# Designing a minibinder against Succinimonas thioredoxin

The target is thioredoxin from Succinimonas, a small protein of the family that carries out thiol-disulfide exchange.

Target sequence: MSEVIEIDDSVFDEKVFQNKKPVLVDFYAKWCGPCRMLAPVIAEVAGETQDMDFCSVDIEKAPALAAKFGIRNIPTLLLFNGNDLVARQTGALAKPQLKEFINQAL

The starting design, an 84-residue minibinder: DPEVYEQLDEFVLYGLEAFAREQGLSPRERARLARLLLRVKREQPRAYRRFKNALKRASNDVVAYRRVNRRFMGRVYREVKAEQ

Predicted starting complex, target first:
Amino acid sequence: MSEVIEIDDSVFDEKVFQNKKPVLVDFYAKWCGPCRMLAPVIAEVAGETQDMDFCSVDIEKAPALAAKFGIRNIPTLLLFNGNDLVARQTGALAKPQLKEFINQAL
Amino acid sequence: DPEVYEQLDEFVLYGLEAFAREQGLSPRERARLARLLLRVKREQPRAYRRFKNALKRASNDVVAYRRVNRRFMGRVYREVKAEQ
Repeated sequence: MSEVIEIDDSVFDEKVFQNKKPVLVDFYAKWCGPCRMLAPVIAEVAGETQDMDFCSVDIEKAPALAAKFGIRNIPTLLLFNGNDLVARQTGALAKPQLKEFINQAL
Repeated sequence: DPEVYEQLDEFVLYGLEAFAREQGLSPRERARLARLLLRVKREQPRAYRRFKNALKRASNDVVAYRRVNRRFMGRVYREVKAEQ
């Protein structure tokens, strides 16, 4: 069963760039209201989706990673196929919109 | 200090932690700031509530959030230093 895995700078290359599956990465902060609304939606979709992996990054714990991808508005979703950034979306999404978003890498 | 943290709003505690990390506050300085924030909550409840609401309104923009937080937390923290 897929679950959302918290990652930081130390494992980002391994978990995202070297992953053989597409990866959704949720950049968030604990103080971010819309991020807290999005998290359960991502968890639900992750539980239904086996052909990609789901990760989250706390921007307070991984500031260099947030800077690398120019994260200002949160939540920010990045969709990767290996080193290829397939799509980027800011803001909370409802489940249908999230499913449409991740389909860009499937 | 657990009782202080239990009496402060969650969003204010997140702001305290963000400020402490940004400014490199020691555990002692963090504890002093937390006690002062609780004093502000008790003695200046309107100012405390306005700050909490401003943090919530800025909570989707990292730059705006840090600006609101730094302004308020910095003011409270300077009062701690002035009392020394």

The site on the target comprises the stretch from Lys30 to Arg36, the loop residues Ile59 and Glu60, and a loop from Ile71 to Ile74. The binder faces it with helix 2, helix 5 and the loop leading into helix 5. Nothing here is measured: all structures and effects on binding are a model's predictions.

Each candidate makes substitutions in the working design, the best binder so far, and is compared with it.

## The binder loop and its flanking helices

Q: Binder Ser59 lies against target Trp31 and Cys32 and hydrogen-bonds to the Gly33 backbone, while binder Val63 rests on target Arg72. What do S59Y and V63I do?

A: They are predicted to weaken binding and are dropped. Ile63 still meets Arg72, but Tyr59 trades the serine's contacts for packing on target Pro34, and binder Arg21 loses its salt bridge to target Glu60. The lost polar contacts may account for the result.

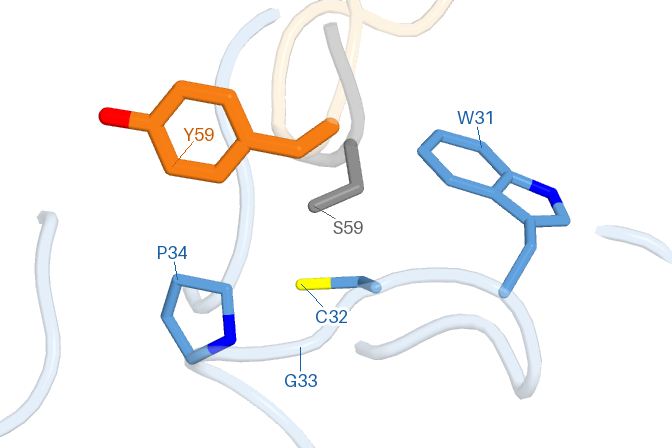
Close-up of S59Y, with the old side chain gray, the new one orange, and target Trp31, Cys32, Gly33 and Pro34 blue. These views use one predicted model apiece and draw its polar contacts as dashes; the text counts only contacts that most of the models share.

Q: In helix 2, Tyr14 lies against target Lys30 and Trp31, and Ala18 grazes target Glu60. How do Y14E and A18G fare?

A: The predicted loss is large, so neither is kept. The model cannot place the binder reliably. Removing an aromatic ring probably costs packing, and glycine may loosen the helix.

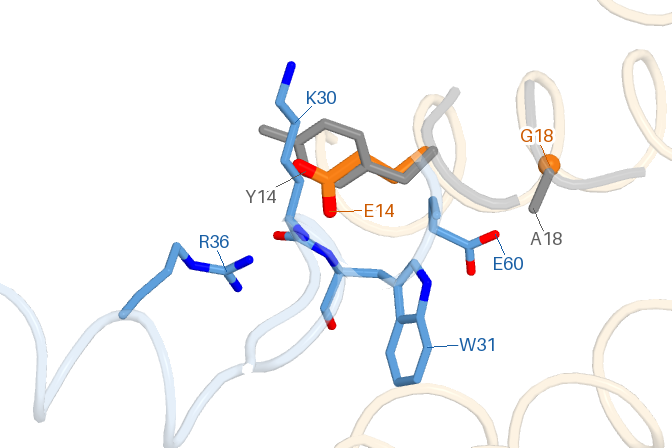
Y14E and A18G with target Lys30, Trp31, Arg36 and Glu60.

Q: In helix 5, Val63 contacts target Arg72 and Tyr65 contacts target Trp31. What follows from V63Y and Y65V?

A: The modelled interface deteriorates sharply, and the starting design stays. No dependable bound arrangement emerges. Valine may be too short to cover Trp31, or tyrosine too bulky beside Arg72.

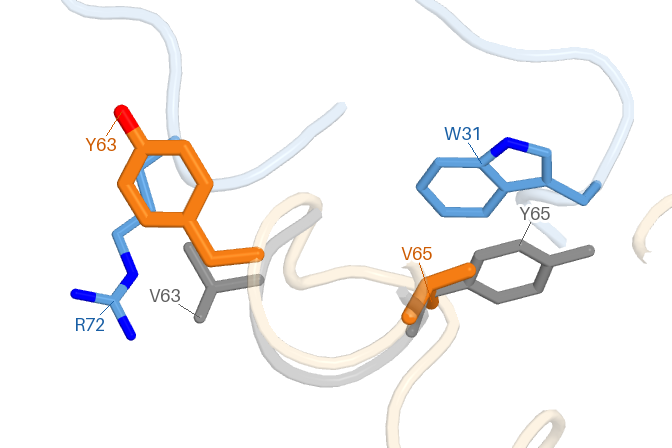
V63Y and Y65V with target Trp31 and Arg72.

Q: Arg21 in helix 2 packs and forms a salt bridge with target Glu60. In the binder loop, Ser59 meets target Trp31, Cys32 and Gly33, while Asn60 touches target Pro34 and pairs backbones with Ile74. What about R21L, S59Q and N60S?

A: This candidate is predicted to strengthen binding and becomes the working design. Leu21 still touches Glu60, Gln59 keeps the Gly33 hydrogen bond and reaches Pro34, and Ser60 keeps the backbone pairing while adding a side-chain bond to the Ile74 backbone.

Elsewhere, binder Glu17 gains a salt bridge to target Lys30 and binder Tyr14 reaches Arg36, while binder Asp61 and Val62 lose their hold on Arg72 and Trp31, respectively. A better fit to the target's exposed backbone may explain the gain, though no substitution can be credited alone.

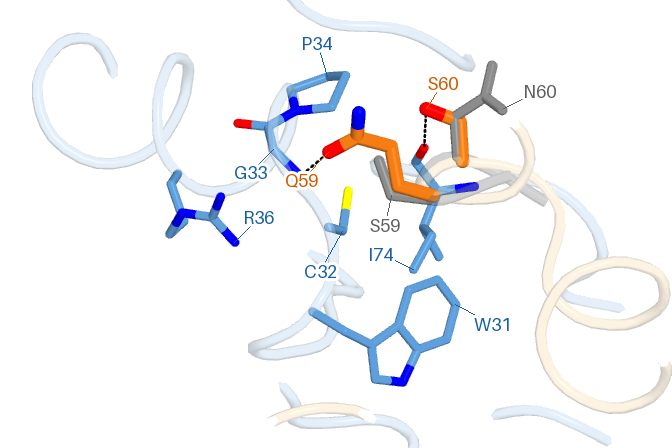
S59Q and N60S with target Trp31, Gly33, Pro34 and Ile74.

Q: Phe11 in helix 2 only brushes target Trp31 and Arg36, and binder Gln59 engages target Gly33 and Pro34. What is the effect of F11Q and Q59L?

A: The result is a predicted loss, and the pair is set aside. Gln11 makes no lasting contact, and Leu59 shifts onto Trp31. Binder Ala18 gains contact with target Glu60, but binder Tyr14 leaves Arg36 and Ser60 loses its side-chain bond to Ile74. Leucine's side chain cannot hydrogen-bond to Gly33, which may unsettle the loop.

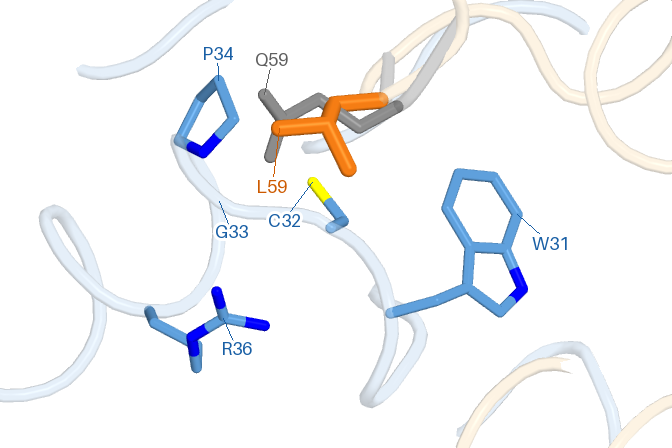
Q59L with target Trp31, Cys32, Gly33, Pro34 and Arg36.

## Around target Trp31 and Glu60

Q: In helix 5, Val62 nestles among target Ile59, Arg72 and Ile74 and pairs backbones with Arg72, while Arg66 forms a salt bridge with target Glu60. How do V62F and R66Y fare?

A: They are predicted to be very harmful and are discarded. Phe62 keeps the valine's contacts and adds target Trp31 and Ile71, Tyr66 packs and hydrogen-bonds with Glu60, and binder Asp61 regains Arg72. However, binder Glu17 loses its salt bridge and Ser60 its side-chain bond. The contacts do not readily explain so large a loss, though the rings may strain the fit.

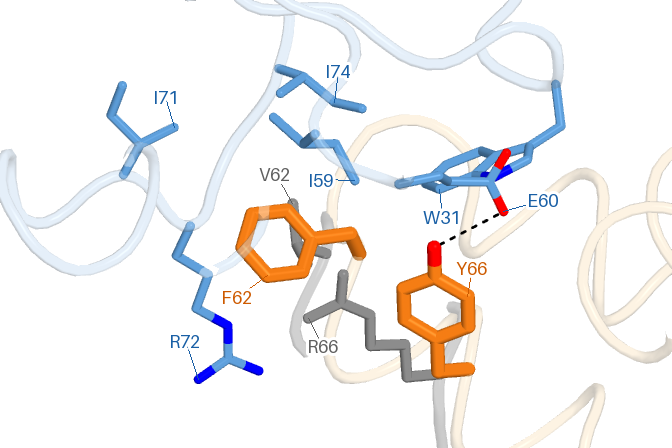
V62F and R66Y with target Trp31, Ile59, Glu60, Ile71, Arg72 and Ile74.

Q: Glu22 in helix 2 has no lasting target contact, and Tyr65 in helix 5 rests on target Trp31. What do E22Q and Y65H do?

A: The modelled interface improves, and both enter the working design. Gln22 hydrogen-bonds to target Glu60, and His65 stays on Trp31. Binder Glu17 and Ala18 settle against Lys30 and Glu60, respectively, while binder Arg66 loses its salt bridge. Removing a negative charge near Glu60 plausibly helps, but the histidine's share cannot be separated.

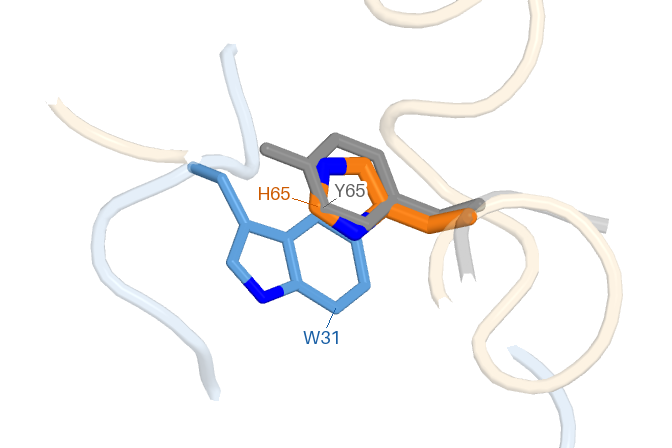
Y65H with target Trp31.

Q: Binder Leu21 now just grazes target Glu60, Gln59 engages target Gly33 and Pro34, and His65 covers target Trp31. What follows from L21E, Q59E and H65Y?

A: Binding is predicted to weaken, so the working design stands. Glu21 lies against Glu60, Glu59 and Tyr65 keep their predecessors' contacts, and binder Arg66 recovers its salt bridge. Binder Glu17, however, leaves target Lys30. That loss and repulsion between Glu21 and Glu60 are plausible causes.

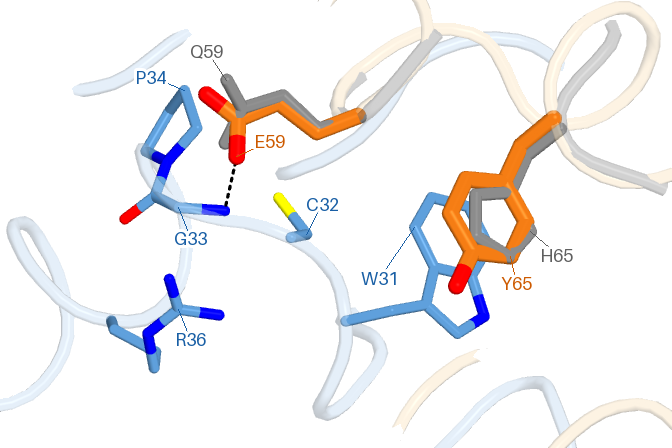
Q59E and H65Y with target Trp31, Gly33 and Pro34.

Q: Binder Leu21 skims target Glu60, and binder Ser60 bonds to the target's Ile74 backbone through its own backbone and hydroxyl. What about L21F and S60F?

A: A large predicted loss rules them out. Phe21 contacts target Glu60 and Lys61, Phe60 retains only the backbone pairing, and binder Glu17 packs less against Lys30. Position 60 may need a small polar side chain, although Phe21 could also contribute.

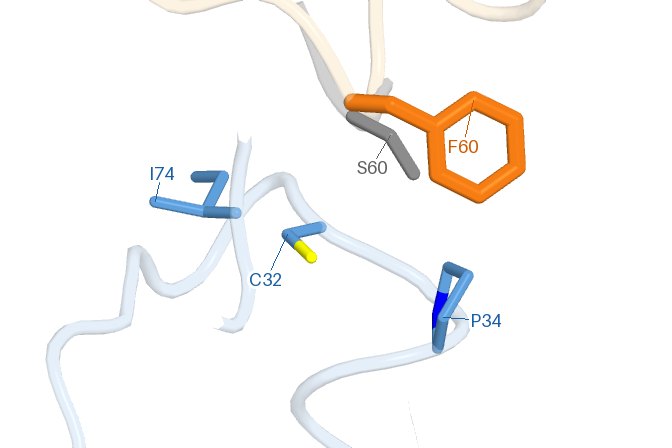
S60F with target Cys32, Pro34 and Ile74.

## Helix 2 and the target's Lys30 edge

Q: Binder Tyr14 lies on target Lys30 and Trp31, Ala18 on target Glu60, and Gln59 against target Gly33 and Pro34. What is the effect of Y14V, A18I and Q59G?

A: They are predicted to weaken binding greatly and are not kept. The binder's placement becomes uncertain. Loss of the Tyr14 ring is again a suspect, as are branched side chains that suit helices poorly and a more flexible loop.

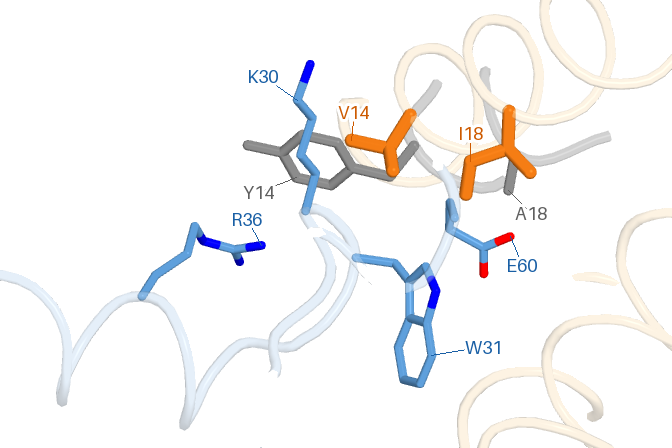
Y14V and A18I with target Lys30, Trp31, Arg36 and Glu60.

Q: Binder Glu17 packs and pairs charges with target Lys30, Ala58 in helix 4 brushes target Trp31, and Val62 sits among target Ile59, Arg72 and Ile74. How do E17K, A58L and V62T fare?

A: The modelled interface deteriorates severely, and the candidate is dropped. Lys17 moves to Trp31, while neither Leu58 nor Thr62 holds a contact. Likely causes are repulsion from Lys30 and a hydroxyl introduced into a hydrophobic patch.

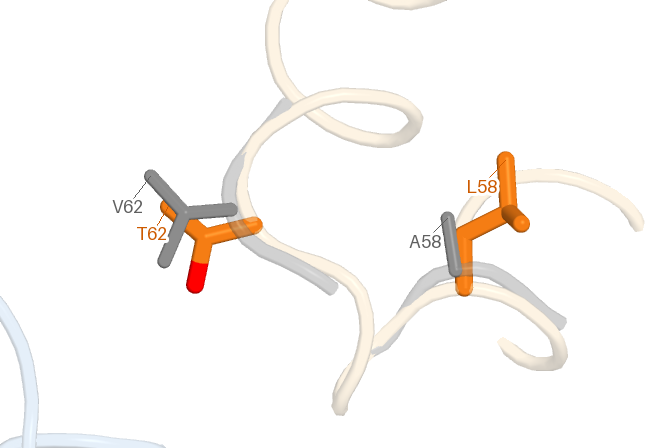
V62T and A58L, with the old binder laid onto the new pose.

Q: Binder Glu17 pairs with target Lys30, Ser60 bonds to target Ile74, and His65 rests on target Trp31. What do E17D, S60F and H65S do?

A: The predicted loss is large, and none carries forward. With no trustworthy complex, the reasons are tentative: aspartate has less reach, phenylalanine lacks the hydroxyl, and serine offers Trp31 no ring.

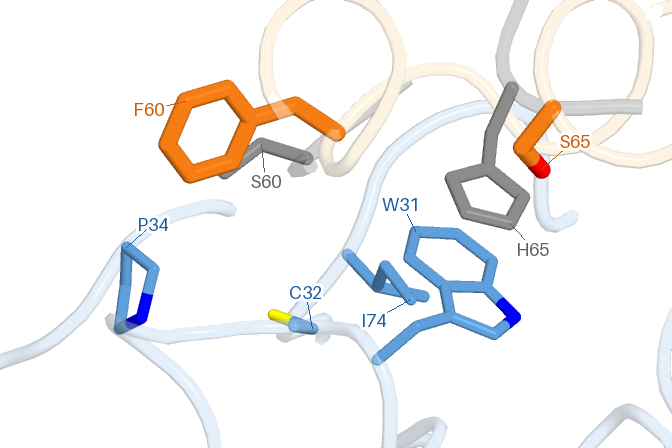
S60F and H65S with target Trp31, Cys32, Pro34 and Ile74.

## Along the target's Arg72 to Ile74 backbone

Q: Binder Gln22 hydrogen-bonds to target Glu60, Gln59 to target Gly33, and Ser60 to target Ile74. What follows from Q22R, Q59W and S60N?

A: The combination is predicted to be very harmful and is rejected. The model finds no convincing placement. Since the starting design accommodates Asn60, the bulky tryptophan or the arginine seems the likelier cause.

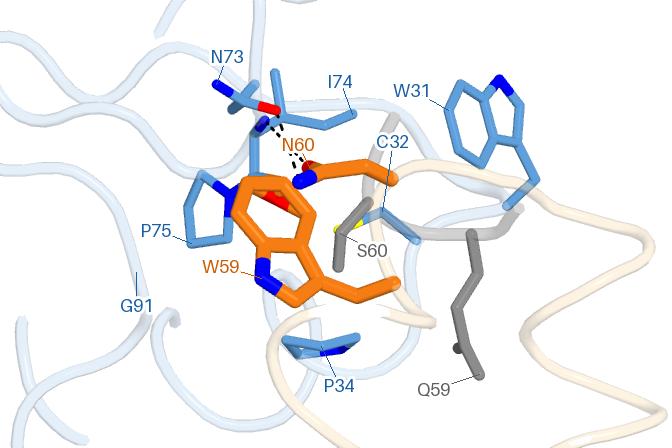
Q59W and S60N with target Trp31, Pro34, Asn73 and Ile74.

Q: Binder Phe11 lightly touches target Trp31 and Arg36, and Asp61 in the binder loop skims target Trp31, Arg72 and Asn73. What about F11D and D61T?

A: They are predicted to be harmless but bring no clear gain, so the working design stays. Asp11 has no stable partner, Thr61 hydrogen-bonds to Asn73, and binder Ser60 loses its side-chain bond. The exchanged bonds may roughly cancel.

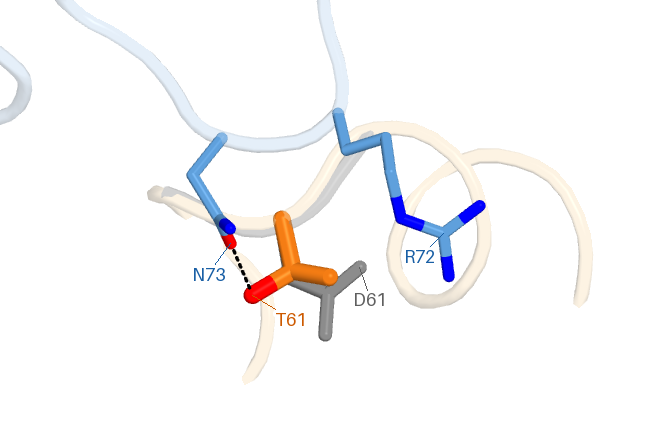
D61T with target Arg72 and Asn73.

Q: Binder Ser60 bonds to the target's Ile74 backbone, and His65 lies on target Trp31. How do S60N and H65F fare?

A: They give a predicted loss and are left out. Asn60 keeps the backbone pairing and gains a bond to target Asn73, but the serine's side-chain bond is gone. Phe65 stays on Trp31. Binder Arg66 engages target Ile59 and Glu60, while binder Gln22 loses Glu60 and Glu17 packs less against Lys30. The new contacts apparently fail to compensate.

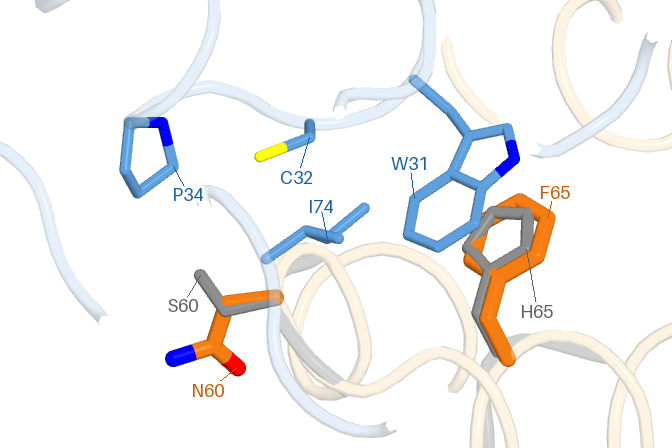
S60N and H65F with target Trp31, Cys32, Pro34 and Ile74.

Q: Binder Ser60 bonds to target Ile74, Val62 fits among target Ile59, Arg72 and Ile74, and His65 covers target Trp31. What is the effect of S60V, V62Y and H65E?

A: Binding is predicted to weaken sharply, and the candidate is discarded. No reliable complex emerges. The missing hydroxyl at 60, added bulk at 62 and lost ring at 65 could each contribute.

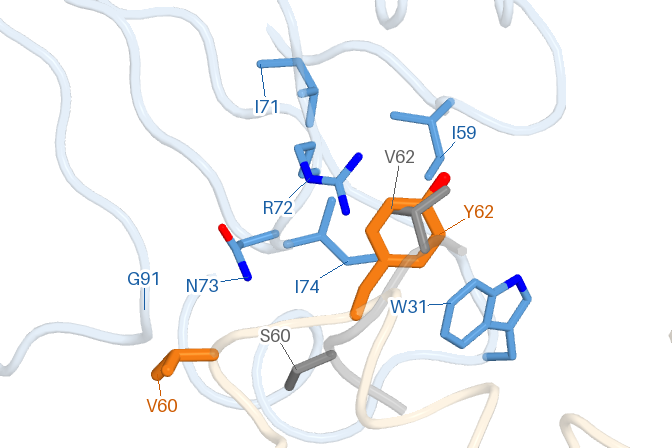
V62Y and S60V with target Trp31, Ile59, Arg72 and Ile74.

## The whole interface

The best design carries R21L, E22Q, S59Q, N60S and Y65H, and is a large predicted gain over the start, with a confidently modelled interface.

Its sequence: DPEVYEQLDEFVLYGLEAFALQQGLSPRERARLARLLLRVKREQPRAYRRFKNALKRAQSDVVAHRRVNRRFMGRVYREVKAEQ

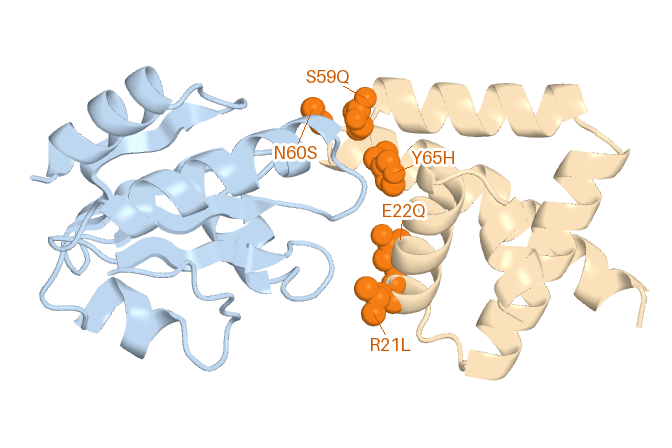
The final complex, with the target pale blue, the binder pale orange, and side chains that differ from the start as orange spheres.

Because the substitutions come in groups, preferences at single positions are inferences. On binder helix 2, the predictions favor an aromatic Tyr14 against target Lys30 and Trp31, an acidic Glu17 beside Lys30, and a small Ala18 and neutral, polar Gln22 at target Glu60. In the binder loop, they favor hydrogen-bond donors for the target's backbone: Gln59 at Gly33 and a small Ser60 at Ile74. On helix 5, they favor a compact hydrophobic Val62, pairing backbones with target Arg72, and a ring at 65 on Trp31, with histidine in the best combination.

Binder positions 11 and 61 appear more tolerant. The predictions argue against large aromatics at 59, 60 or 62, removing the rings at 14 or 65, and placing like charges beside target Lys30 or Glu60.